# Antibody recognition of an archaeal DUF2283 domain-containing protein

Target sequence: MKIEYDSDVDAAYIYLDESPQARAEKTIELNENIIVDFDKNGKLIGIEILSASKVLRDKSTLSTKAISA

Starting Fv (heavy chain H: and light chain L:, each numbered sequentially; target residues carry no prefix): VH: QVQLQQSGAELVRPGTSVKVSCKASGYAFTFHEMEWIKQRPGQGLEWIGVIYPRFDNANYNEKFRVKATLTADKSSSTAYMQLSSLTSDDSAVYFCARHNYYYWGQGTLVTVSA VL: DIVMTQAAPSVPVTPGESVSISCRSSKSLVNQFGQEALFWFLQRPGQSPQVLIYRASKRFSGVPDRFSGSGSGTAFTLRISRVEAEDVGVYYCMQDVDTVDTFGSGTRLEIK

Here is the predicted structure of the unmutated complex.
Amino acid sequence: MKIEYDSDVDAAYIYLDESPQARAEKTIELNENIIVDFDKNGKLIGIEILSASKVLRDKSTLSTKAISA
Amino acid sequence: QVQLQQSGAELVRPGTSVKVSCKASGYAFTFHEMEWIKQRPGQGLEWIGVIYPRFDNANYNEKFRVKATLTADKSSSTAYMQLSSLTSDDSAVYFCARHNYYYWGQGTLVTVSA
Amino acid sequence: DIVMTQAAPSVPVTPGESVSISCRSSKSLVNQFGQEALFWFLQRPGQSPQVLIYRASKRFSGVPDRFSGSGSGTAFTLRISRVEAEDVGVYYCMQDVDTVDTFGSGTRLEIK
């Protein structure tokens, strides 16, 4: 499991499928802060967290890698 | 603050290709998918497909799978739609919209004329 | 594909009165998380569509409270109270429960 954080927009992405061949088929917004991505087989491949510093309890995960999209 | 700025109107000949751009600003480009929608004059809205910039893949309405190619350039925060083998049926306004459709581009008119 | 039906192509209304616009789907629009994946859009003349309602009944930020959505499963209604001149345009429903998004054919709101 890999977590990427973009400090410019305070958003994190949790990769549940780290394969470079991972492909998204369907995205569902659970609420304003949590969006989930599924592949064609209905498997969860990632989770997007908006306002991540407010939603995540442990801010140490947010300092590992900053990504500006 | 979120803006989707589309490229300008296109007048093109049958059998050619055209590429429409949608430049995004005000948000992190890889955190949201981009939808493409067709509207022919006097007709409703048709979903063309979606591009996932994070995964660099697209999913298509089967009706458009051969007609349209969706791509994204993360370095410029720009989504593209290429339409191939143009016919008069492709004359329409094409919109980009950010999933969940909260923000739309202004539309790009494509006119295919002999 | 899920067929979205808006039976009325146009609806006349007197300014200040209320109107309802109907939308039906060929299948349930409840997704795997129990959400009604139904949207309402307004397209004013010469403009892009703009979202009014998401999840069947939730108003998008900045949308006046005279717009309200209701319904569940396969039958949905957009209600506009105290219609104003700026409400003129075409109203579309759309589903996002399936992998292919589909729109209704649209209902034009006309001031009479």
């Amino acid at each position: 499991m890999k977590i990427e954080y973009d400090s410019d927009v305070d958003a994190a992405y949790i990769y549940l499928d780290e394969s470079p061949q991972a492909r998204a088929e369907k995205t569902i917004e659970l609420n304003e802060n949590i969006i989930v991505d599924f592949d064609k087989n209905g498997k969860l491949i990632g989770i997007e967290i908006l306002s991540a510093s407010k939603v995540l309890r442990d801010k140490s995960t947010l300092s590992t890698k900053a990504i500006s999209a | 603050q979120v803006q989707l700025q589309q490229s300008g109107a296109e007048l093109v000949r049958p059998g050619t290709s055209v590429k429409v751009s949608c430049k995004a600003s005000g948000y992190a480009f890889t955190f949201h998918e981009m939808e493409w929608i067709k509207q022919r004059p006097g007709q409703g809205l048709e979903w063309i497909g979606v591009i996932y910039p994070r995964f660099d893949n697209a999913n298509y309405n089967e009706k458009f799978r051969v007609k349209a190619t969706l791509t994204a350039d993360k370095s410029s925060s720009t989504a593209y739609m290429q339409l191939s083998s143009l016919t008069s049926d492709d004359s329409a306004v094409y919109f980009c919209a950010r999933h969940n459709y909260y923000y739309w581009g202004q539309g790009t008119l494509v006119t295919v004329s002999a | 594909d899920i067929v979205m039906t808006q039976a009325a192509p146009s609806v006349p209304v007197t300014p200040g009165e209320s109107v309802s616009i109907s939308c039906r789907s060929s299948k349930s629009l409840v997704n795997q998380f129990g959400q009604e994946a139904l949207f309402w859009f307004l397209q004013r003349p010469g403009q892009s569509p703009q979202v009014l309602i998401y999840r069947a009944s939730k108003r998008f930020s900045g949308v006046p409270d005279r717009f309200s959505g209701s319904g569940s499963g396969t039958a949905f209604t957009l209600r506009i109270s105290r219609v104003e001149a700026e409400d003129v345009g075409v109203y579309y429903c759309m589903q996002d429960v399936d992998t292919v998004d589909t729109f209704g054919s649209g209902t034009r709101l006309e001031i009479k």

All structures and binding effects here were computed, and would need confirmation by experiment.

## Variant 1

The first variant combined H:p.Phe55Tyr and H:p.Asn100Phe. In CDR-H2, H:Phe55 had rested against target Tyr13, Ala22, Ala24 and Ile45; in CDR-H3, H:Asn100 had hydrogen-bonded to Glu29.

Predicted affinity increased, making this the incumbent. H:Tyr55 kept the packing and added a hydrogen bond to Tyr13, while H:Phe100 spread across Thr27, Ile28, Glu29 and Ile35. Either the new bond or the broader nonpolar contact could have been responsible.

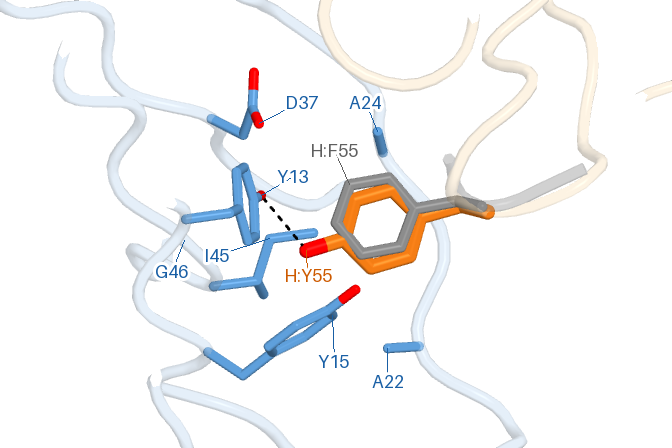
H:p.Phe55Tyr near Tyr13, Ala22, Ala24 and Ile45, with the old side chain gray, the new one orange and target residues blue. Here and below, any dashes link polar atoms that lie close in one sampled model; the text goes by what most predictions agree on, which may be fewer bonds.

## Variant 2

H:p.Tyr52Ser and H:p.Asn59Ser altered CDR-H2. H:Tyr52 had contacted Ala24 and bonded to the Glu25 backbone; H:Asn59 had bonded to both backbones.

The pair decreased predicted affinity. H:Ser52 made no lasting contact and H:Ser59 only grazed these residues. Serine was probably too short to reach the backbone.

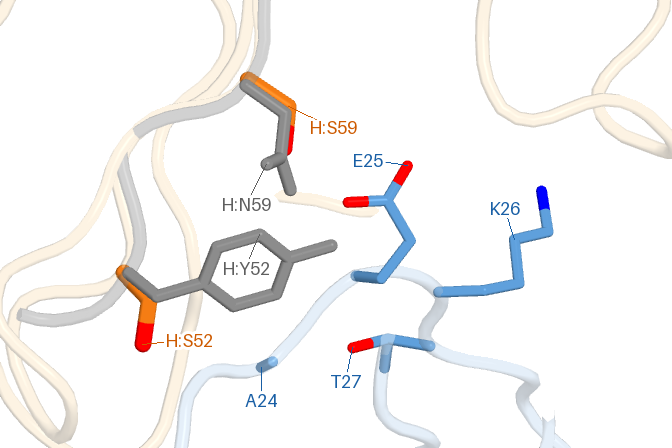
H:p.Tyr52Ser and H:p.Asn59Ser beside Ala24 and Glu25.

## Variant 3

Next came H:p.Glu33Trp and H:p.Tyr102Asn. H:Glu33, in CDR-H1, had hydrogen-bonded to Thr27 near the like-charged Asp37, and H:Tyr102 had bonded to Glu29.

Predicted affinity decreased sharply. H:Trp33 met Thr27 and Ile35, but H:Asn102 lost touch with the target and H:Phe100 left Thr27 and Ile28. The bulky indole may have displaced that neighbor, compounding the lost hydrogen bonds.

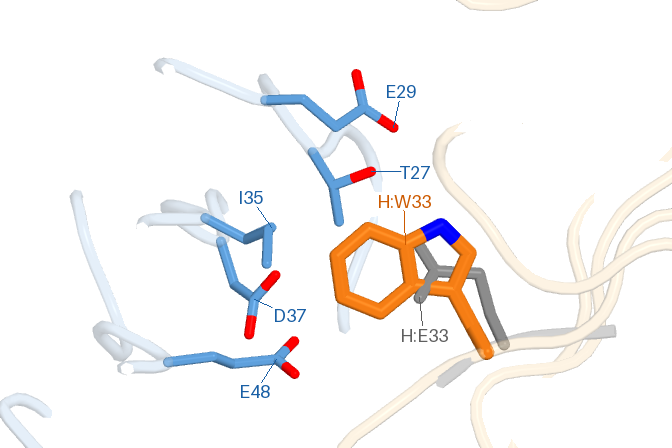
H:p.Glu33Trp near Thr27, Ile35 and Asp37.

## Variant 4

H:p.Phe31Ile and H:p.Phe100Leu replaced aromatic rings with aliphatic side chains. H:Phe31 had covered Asp6, Ala11, Ala12, Tyr13 and Glu48, and H:Phe100 had covered Thr27 through Glu29 and Ile35.

A decrease in predicted affinity followed. H:Ile31 retained only Glu48 and H:Leu100 only Glu29, suggesting that hydrophobicity could not replace a ring's breadth.

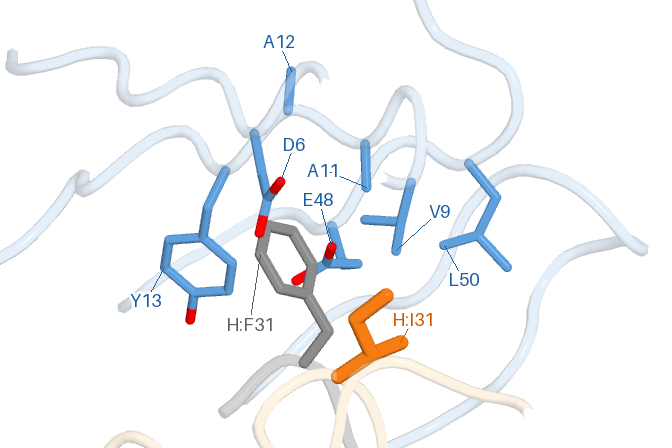
H:p.Phe31Ile near Asp6, Ala11, Tyr13 and Glu48.

## Variant 5

H:p.Phe31Ser removed the ring lying by Ala11 and Tyr13, while H:p.Tyr52Leu removed the hydroxyl bonded to the Glu25 backbone.

Predicted affinity decreased. H:Ser31 merely brushed the target, and H:Leu52 kept Ala24 without the bond. H:Arg54 switched its salt bridge from Glu4 to Glu48, which apparently did not offset those losses.

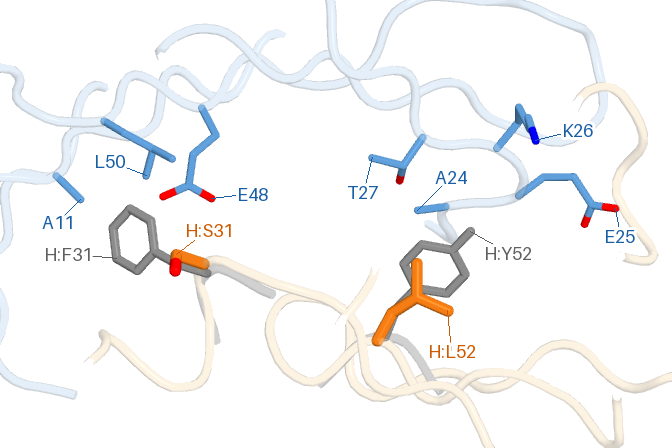
H:p.Phe31Ser and H:p.Tyr52Leu with Ala11, Ala24, Glu25 and Glu48.

## Variant 6

The same aromatic residues, facing the Tyr13 patch and Ala24–Glu25, received H:p.Phe31Val and H:p.Tyr52Glu.

Relative to the incumbent, predicted affinity decreased. H:Val31 reached only Glu48 and H:Glu52 only Ala24. Lost ring packing and the missing Glu25 bond probably outweighed new links from H:Arg54 to Glu48 and H:Ala58 to Arg23.

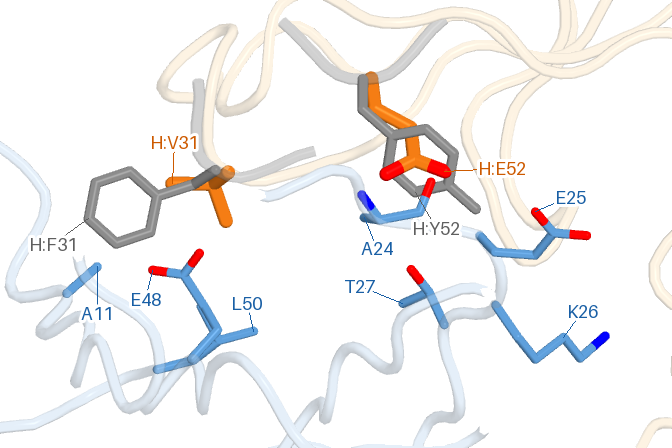
H:p.Phe31Val and H:p.Tyr52Glu with Ala11, Ala24, Glu25 and Glu48.

## Variant 7

L:p.Arg55His and L:p.Asp98Gln altered CDR-L2 and CDR-L3. L:Arg55 had bonded to the Leu30 backbone, and L:Asp98 had used its own backbone to bond to Lys26.

Predicted affinity was essentially unchanged, and the incumbent stayed. L:His55 only skimmed Glu29, but L:Thr99 gained a bond to Glu25, perhaps compensating. L:Gln98 preserved the Lys26 bond, which needed no particular side chain.

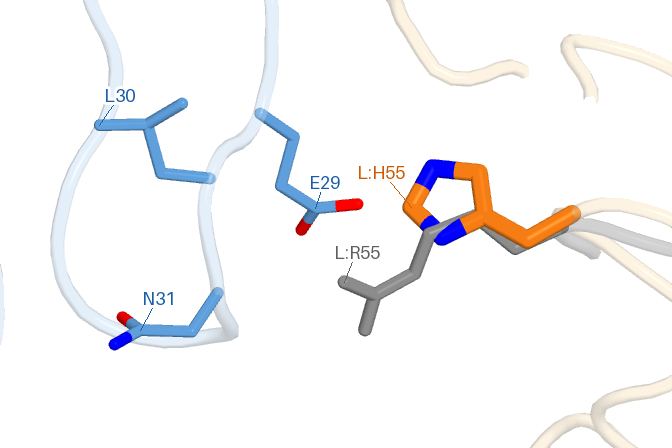
L:p.Arg55His near Glu29 and Leu30.

## Variant 8

H:p.Tyr55Gln was paired with H:p.Asn57Asp. H:Tyr55 had sat among Tyr13, Ala22, Ala24 and Ile45, while H:Asn57 had touched Arg23 and bonded to the Ala24 backbone.

The decrease in predicted affinity was large. H:Gln55 scarcely met the target, and H:Asp57 exchanged the backbone bond for a salt bridge with Arg23. That ion pair was probably poor compensation for vacating a largely nonpolar site.

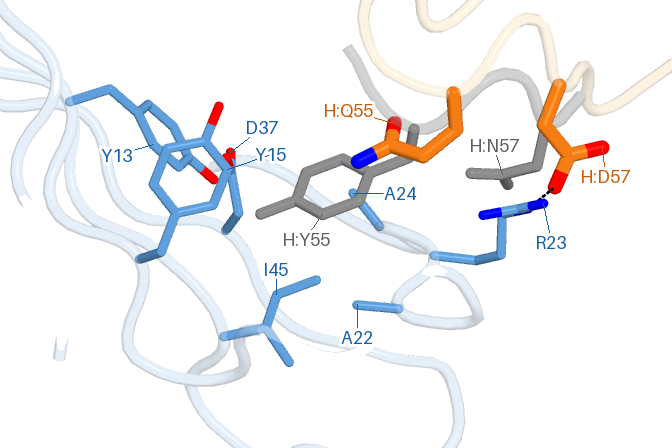
H:p.Tyr55Gln and H:p.Asn57Asp near Tyr13, Arg23, Ala24 and Ile45.

## Variant 9

H:p.Arg54Val and H:p.Asn57Leu made CDR-H2 less polar. H:Arg54 had formed a salt bridge with Glu4, leaned on Tyr13 and Tyr15, and hydrogen-bonded to Tyr15. H:Asn57 had held the Ala24 backbone.

Predicted affinity decreased steeply. H:Val54 still met both tyrosines and H:Leu57 lay against Arg23 and Ala24, but their polar links were gone. Either loss could have contributed.

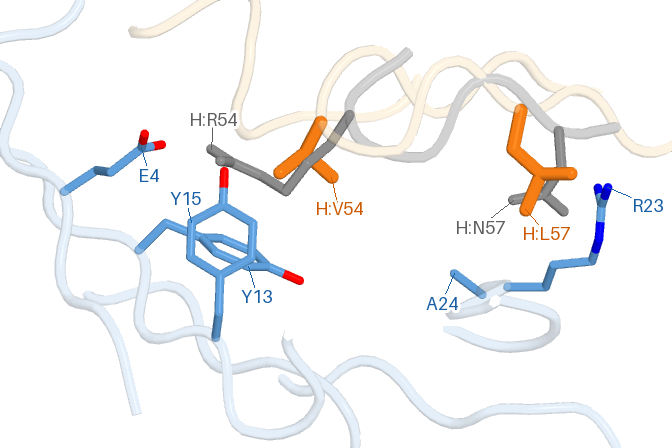
H:p.Arg54Val and H:p.Asn57Leu with Glu4, Tyr13, Tyr15, Arg23 and Ala24.

## Variant 10

This variant carried H:p.His99Gly and L:p.Asp98Leu. H:His99 had only grazed Thr27; L:Asp98 had made its backbone bond to Lys26.

Predicted affinity increased, and both substitutions entered the incumbent. H:Gly99 made no persistent contact, L:Leu98 kept the bond, and L:Thr99 bonded to Glu25. H:Glu33 no longer lay close to Asp37. Reduced repulsion may have helped, although these contacts did not fully explain the gain.

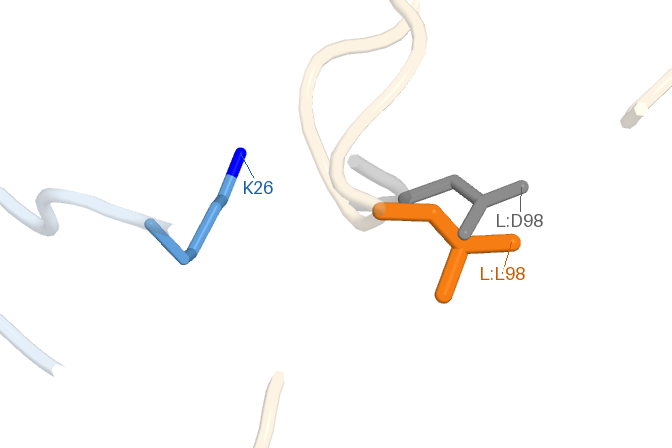
L:p.Asp98Leu beside Lys26.

## Variant 11

H:p.Arg54Val returned, now with L:p.Thr99Asn. H:Arg54 had engaged Glu4, Tyr13 and Tyr15, and L:Thr99 had bonded to Glu25.

Predicted affinity held roughly steady, leaving the incumbent in place. H:Val54 retained the tyrosine packing, L:Asn99 kept the Glu25 bond, and H:Phe31 reached Glu4. The salt bridge thus seemed dispensable, pointing toward H:p.Asn57Leu in variant 9, though the backgrounds differed.

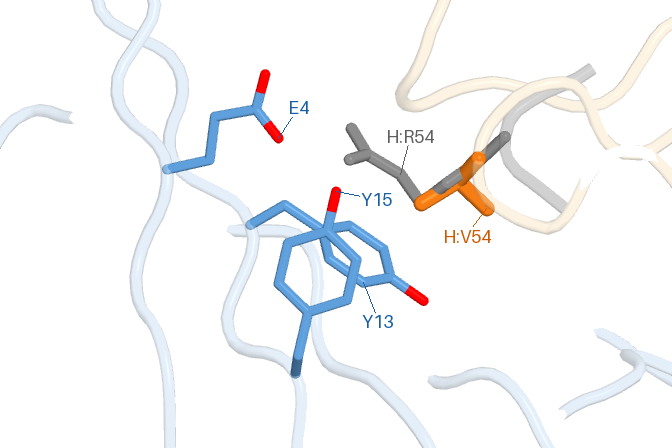
H:p.Arg54Val near Glu4, Tyr13 and Tyr15.

## Variant 12

L:p.Phe33Ser accompanied L:p.Leu98His. In CDR-L1, L:Phe33 had nestled against Ile28, Leu30, Val36 and Phe38; L:Leu98 had supplied the backbone bond to Lys26.

Predicted affinity decreased greatly. L:His98 maintained that bond, but L:Ser33 hardly reached Ile28 and Leu30, and L:Gln35 lost its bond to the Leu30 backbone. Uncovering the hydrophobic patch was the likeliest cause.

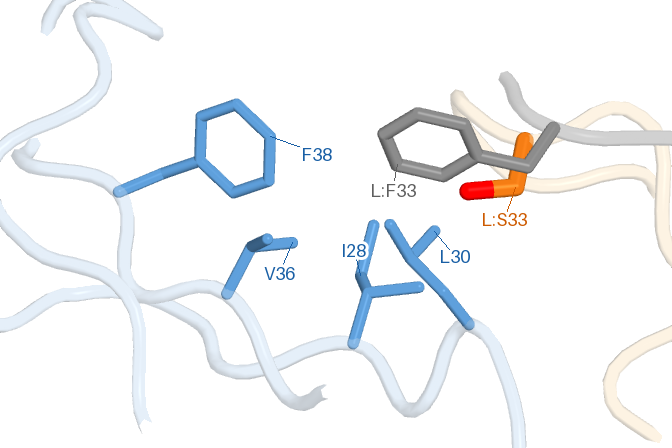
L:p.Phe33Ser facing Ile28, Leu30, Val36 and Phe38.

## Variant 13

Here the substitutions were H:p.Asn57Ser and L:p.Val97Ile. H:Asn57 had contacted Arg23 and the Ala24 backbone, while L:Val97 had lightly touched Lys26.

Together they decreased predicted affinity. Both new residues reproduced the old contacts, so the cause may have been indirect: L:Asp96 lost its salt bridge with Lys26, and L:Gln32 left Ile28.

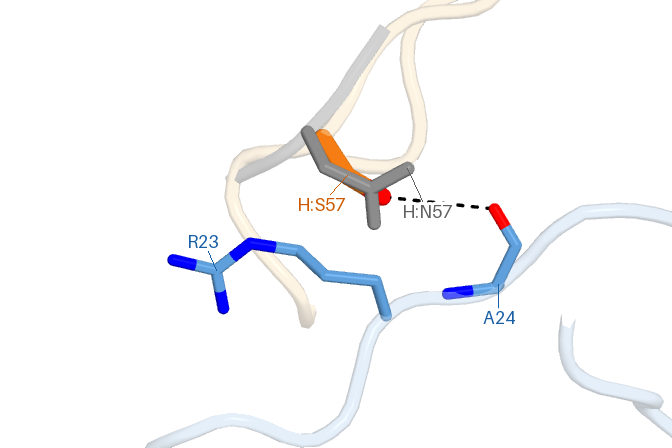
H:p.Asn57Ser beside Arg23 and Ala24.

## Variant 14

H:p.Phe31Val and H:p.Arg54Ser shortened two residues that shared Tyr13. H:Phe31 had also covered Asp6, Ala11, Ala12 and Glu48, and H:Arg54 had engaged Glu4 and Tyr15.

A large decrease in predicted affinity resulted. H:Val31 kept only Glu48 and H:Ser54 only Tyr15, while H:Glu33 neared the like-charged Glu48. Withdrawing from Tyr13 at both positions was probably costly.

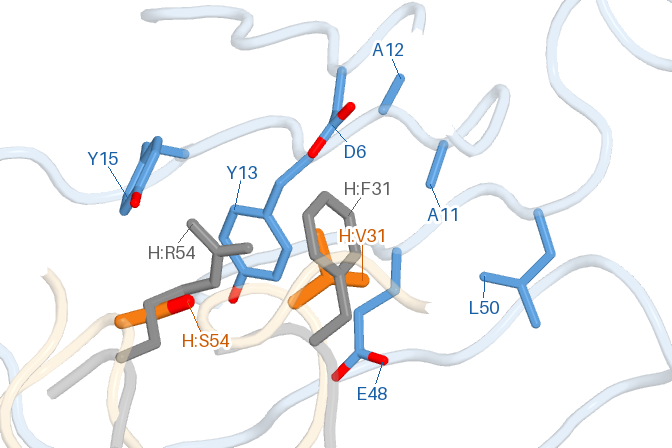
H:p.Phe31Val and H:p.Arg54Ser around Ala11, Tyr13, Tyr15 and Glu48.

## Variant 15

H:p.Glu33Phe and H:p.Arg54Ile replaced charged residues with hydrophobic ones. H:Glu33 had lain against Thr27, and H:Arg54 against Tyr13 and Tyr15, with its salt bridge to Glu4.

Predicted affinity increased, giving a new incumbent. H:Phe33 and H:Ile54 retained the packing, H:Phe31 reached Glu4, and H:His32 bonded to Glu48, although H:Tyr52 and H:Asn59 released the Glu25 backbone. Removing a carboxylate from an acidic neighborhood may have helped, but neither substitution was tested alone.

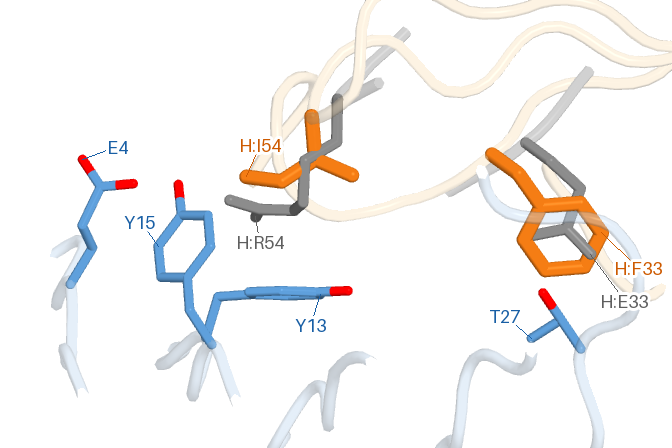
H:p.Glu33Phe and H:p.Arg54Ile with Glu4, Tyr13, Tyr15 and Thr27.

## Variant 16

H:p.His32Tyr was combined with H:p.Arg98Ser. H:His32 had rested on and bonded to Glu48; H:Arg98, at the base of CDR-H3, had brushed Leu50.

Predicted affinity decreased sharply, and the variant could not be placed reliably on the target. Its contacts therefore remained unknown, and crowding by tyrosine or loss of loop support was only conjecture.

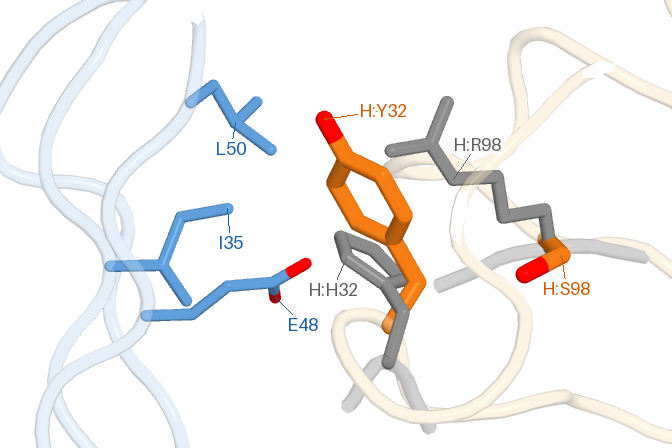
H:p.His32Tyr and H:p.Arg98Ser near Ile35, Glu48 and Leu50, overlaid on the incumbent's pose.

## The final design and the target's preferences

Variant 15 was the best design, with a confidently modelled interface and predicted affinity far above the starting Fv's. It carried H:p.Glu33Phe, H:p.Arg54Ile, H:p.Phe55Tyr, H:p.His99Gly, H:p.Asn100Phe and L:p.Asp98Leu.

Final sequence: VH: QVQLQQSGAELVRPGTSVKVSCKASGYAFTFHFMEWIKQRPGQGLEWIGVIYPIYDNANYNEKFRVKATLTADKSSSTAYMQLSSLTSDDSAVYFCARGFYYYWGQGTLVTVSA VL: DIVMTQAAPSVPVTPGESVSISCRSSKSLVNQFGQEALFWFLQRPGQSPQVLIYRASKRFSGVPDRFSGSGSGTAFTLRISRVEAEDVGVYYCMQDVLTVDTFGSGTRLEIK

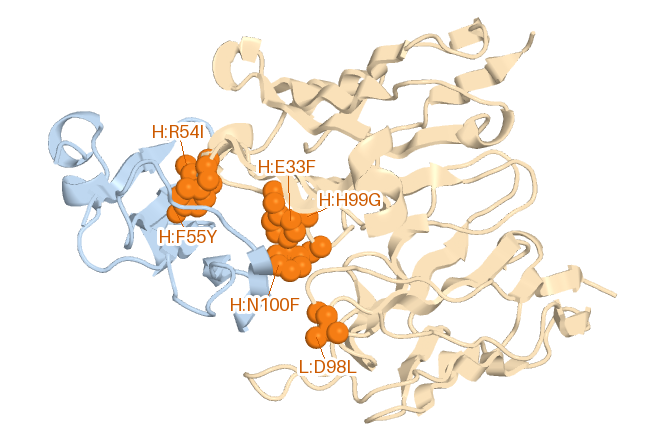
The final complex, with the target pale blue, the binder pale orange and side chains differing from the start as orange spheres.

The predictions favored aromatic rings over the target's strand surfaces: H:Phe31 and H:Tyr55 around Tyr13, H:Phe100 over Thr27 through Glu29 and Ile35, and L:Phe33 on Ile28, Leu30 and Phe38. Phenylalanine suited H:33 beside Thr27, while H:54 appeared to need contact with Tyr13 and Tyr15 more than a charge.

They also favored retaining polar partners: H:Asn57 and H:Asn59 for the Ala24 backbone, H:Tyr52 for Thr27, H:Tyr102 for Glu29 and H:His32 for Glu48. L:98 held Lys26 through its backbone whichever side chain it carried.

Because substitutions came in pairs, individual attributions remained inferences. The patterns to avoid were shrinking the aromatic anchors, giving up the H:Asn57 backbone bond, altering H:His32 and H:Arg98 together, and possibly placing tryptophan or an acid at H:33.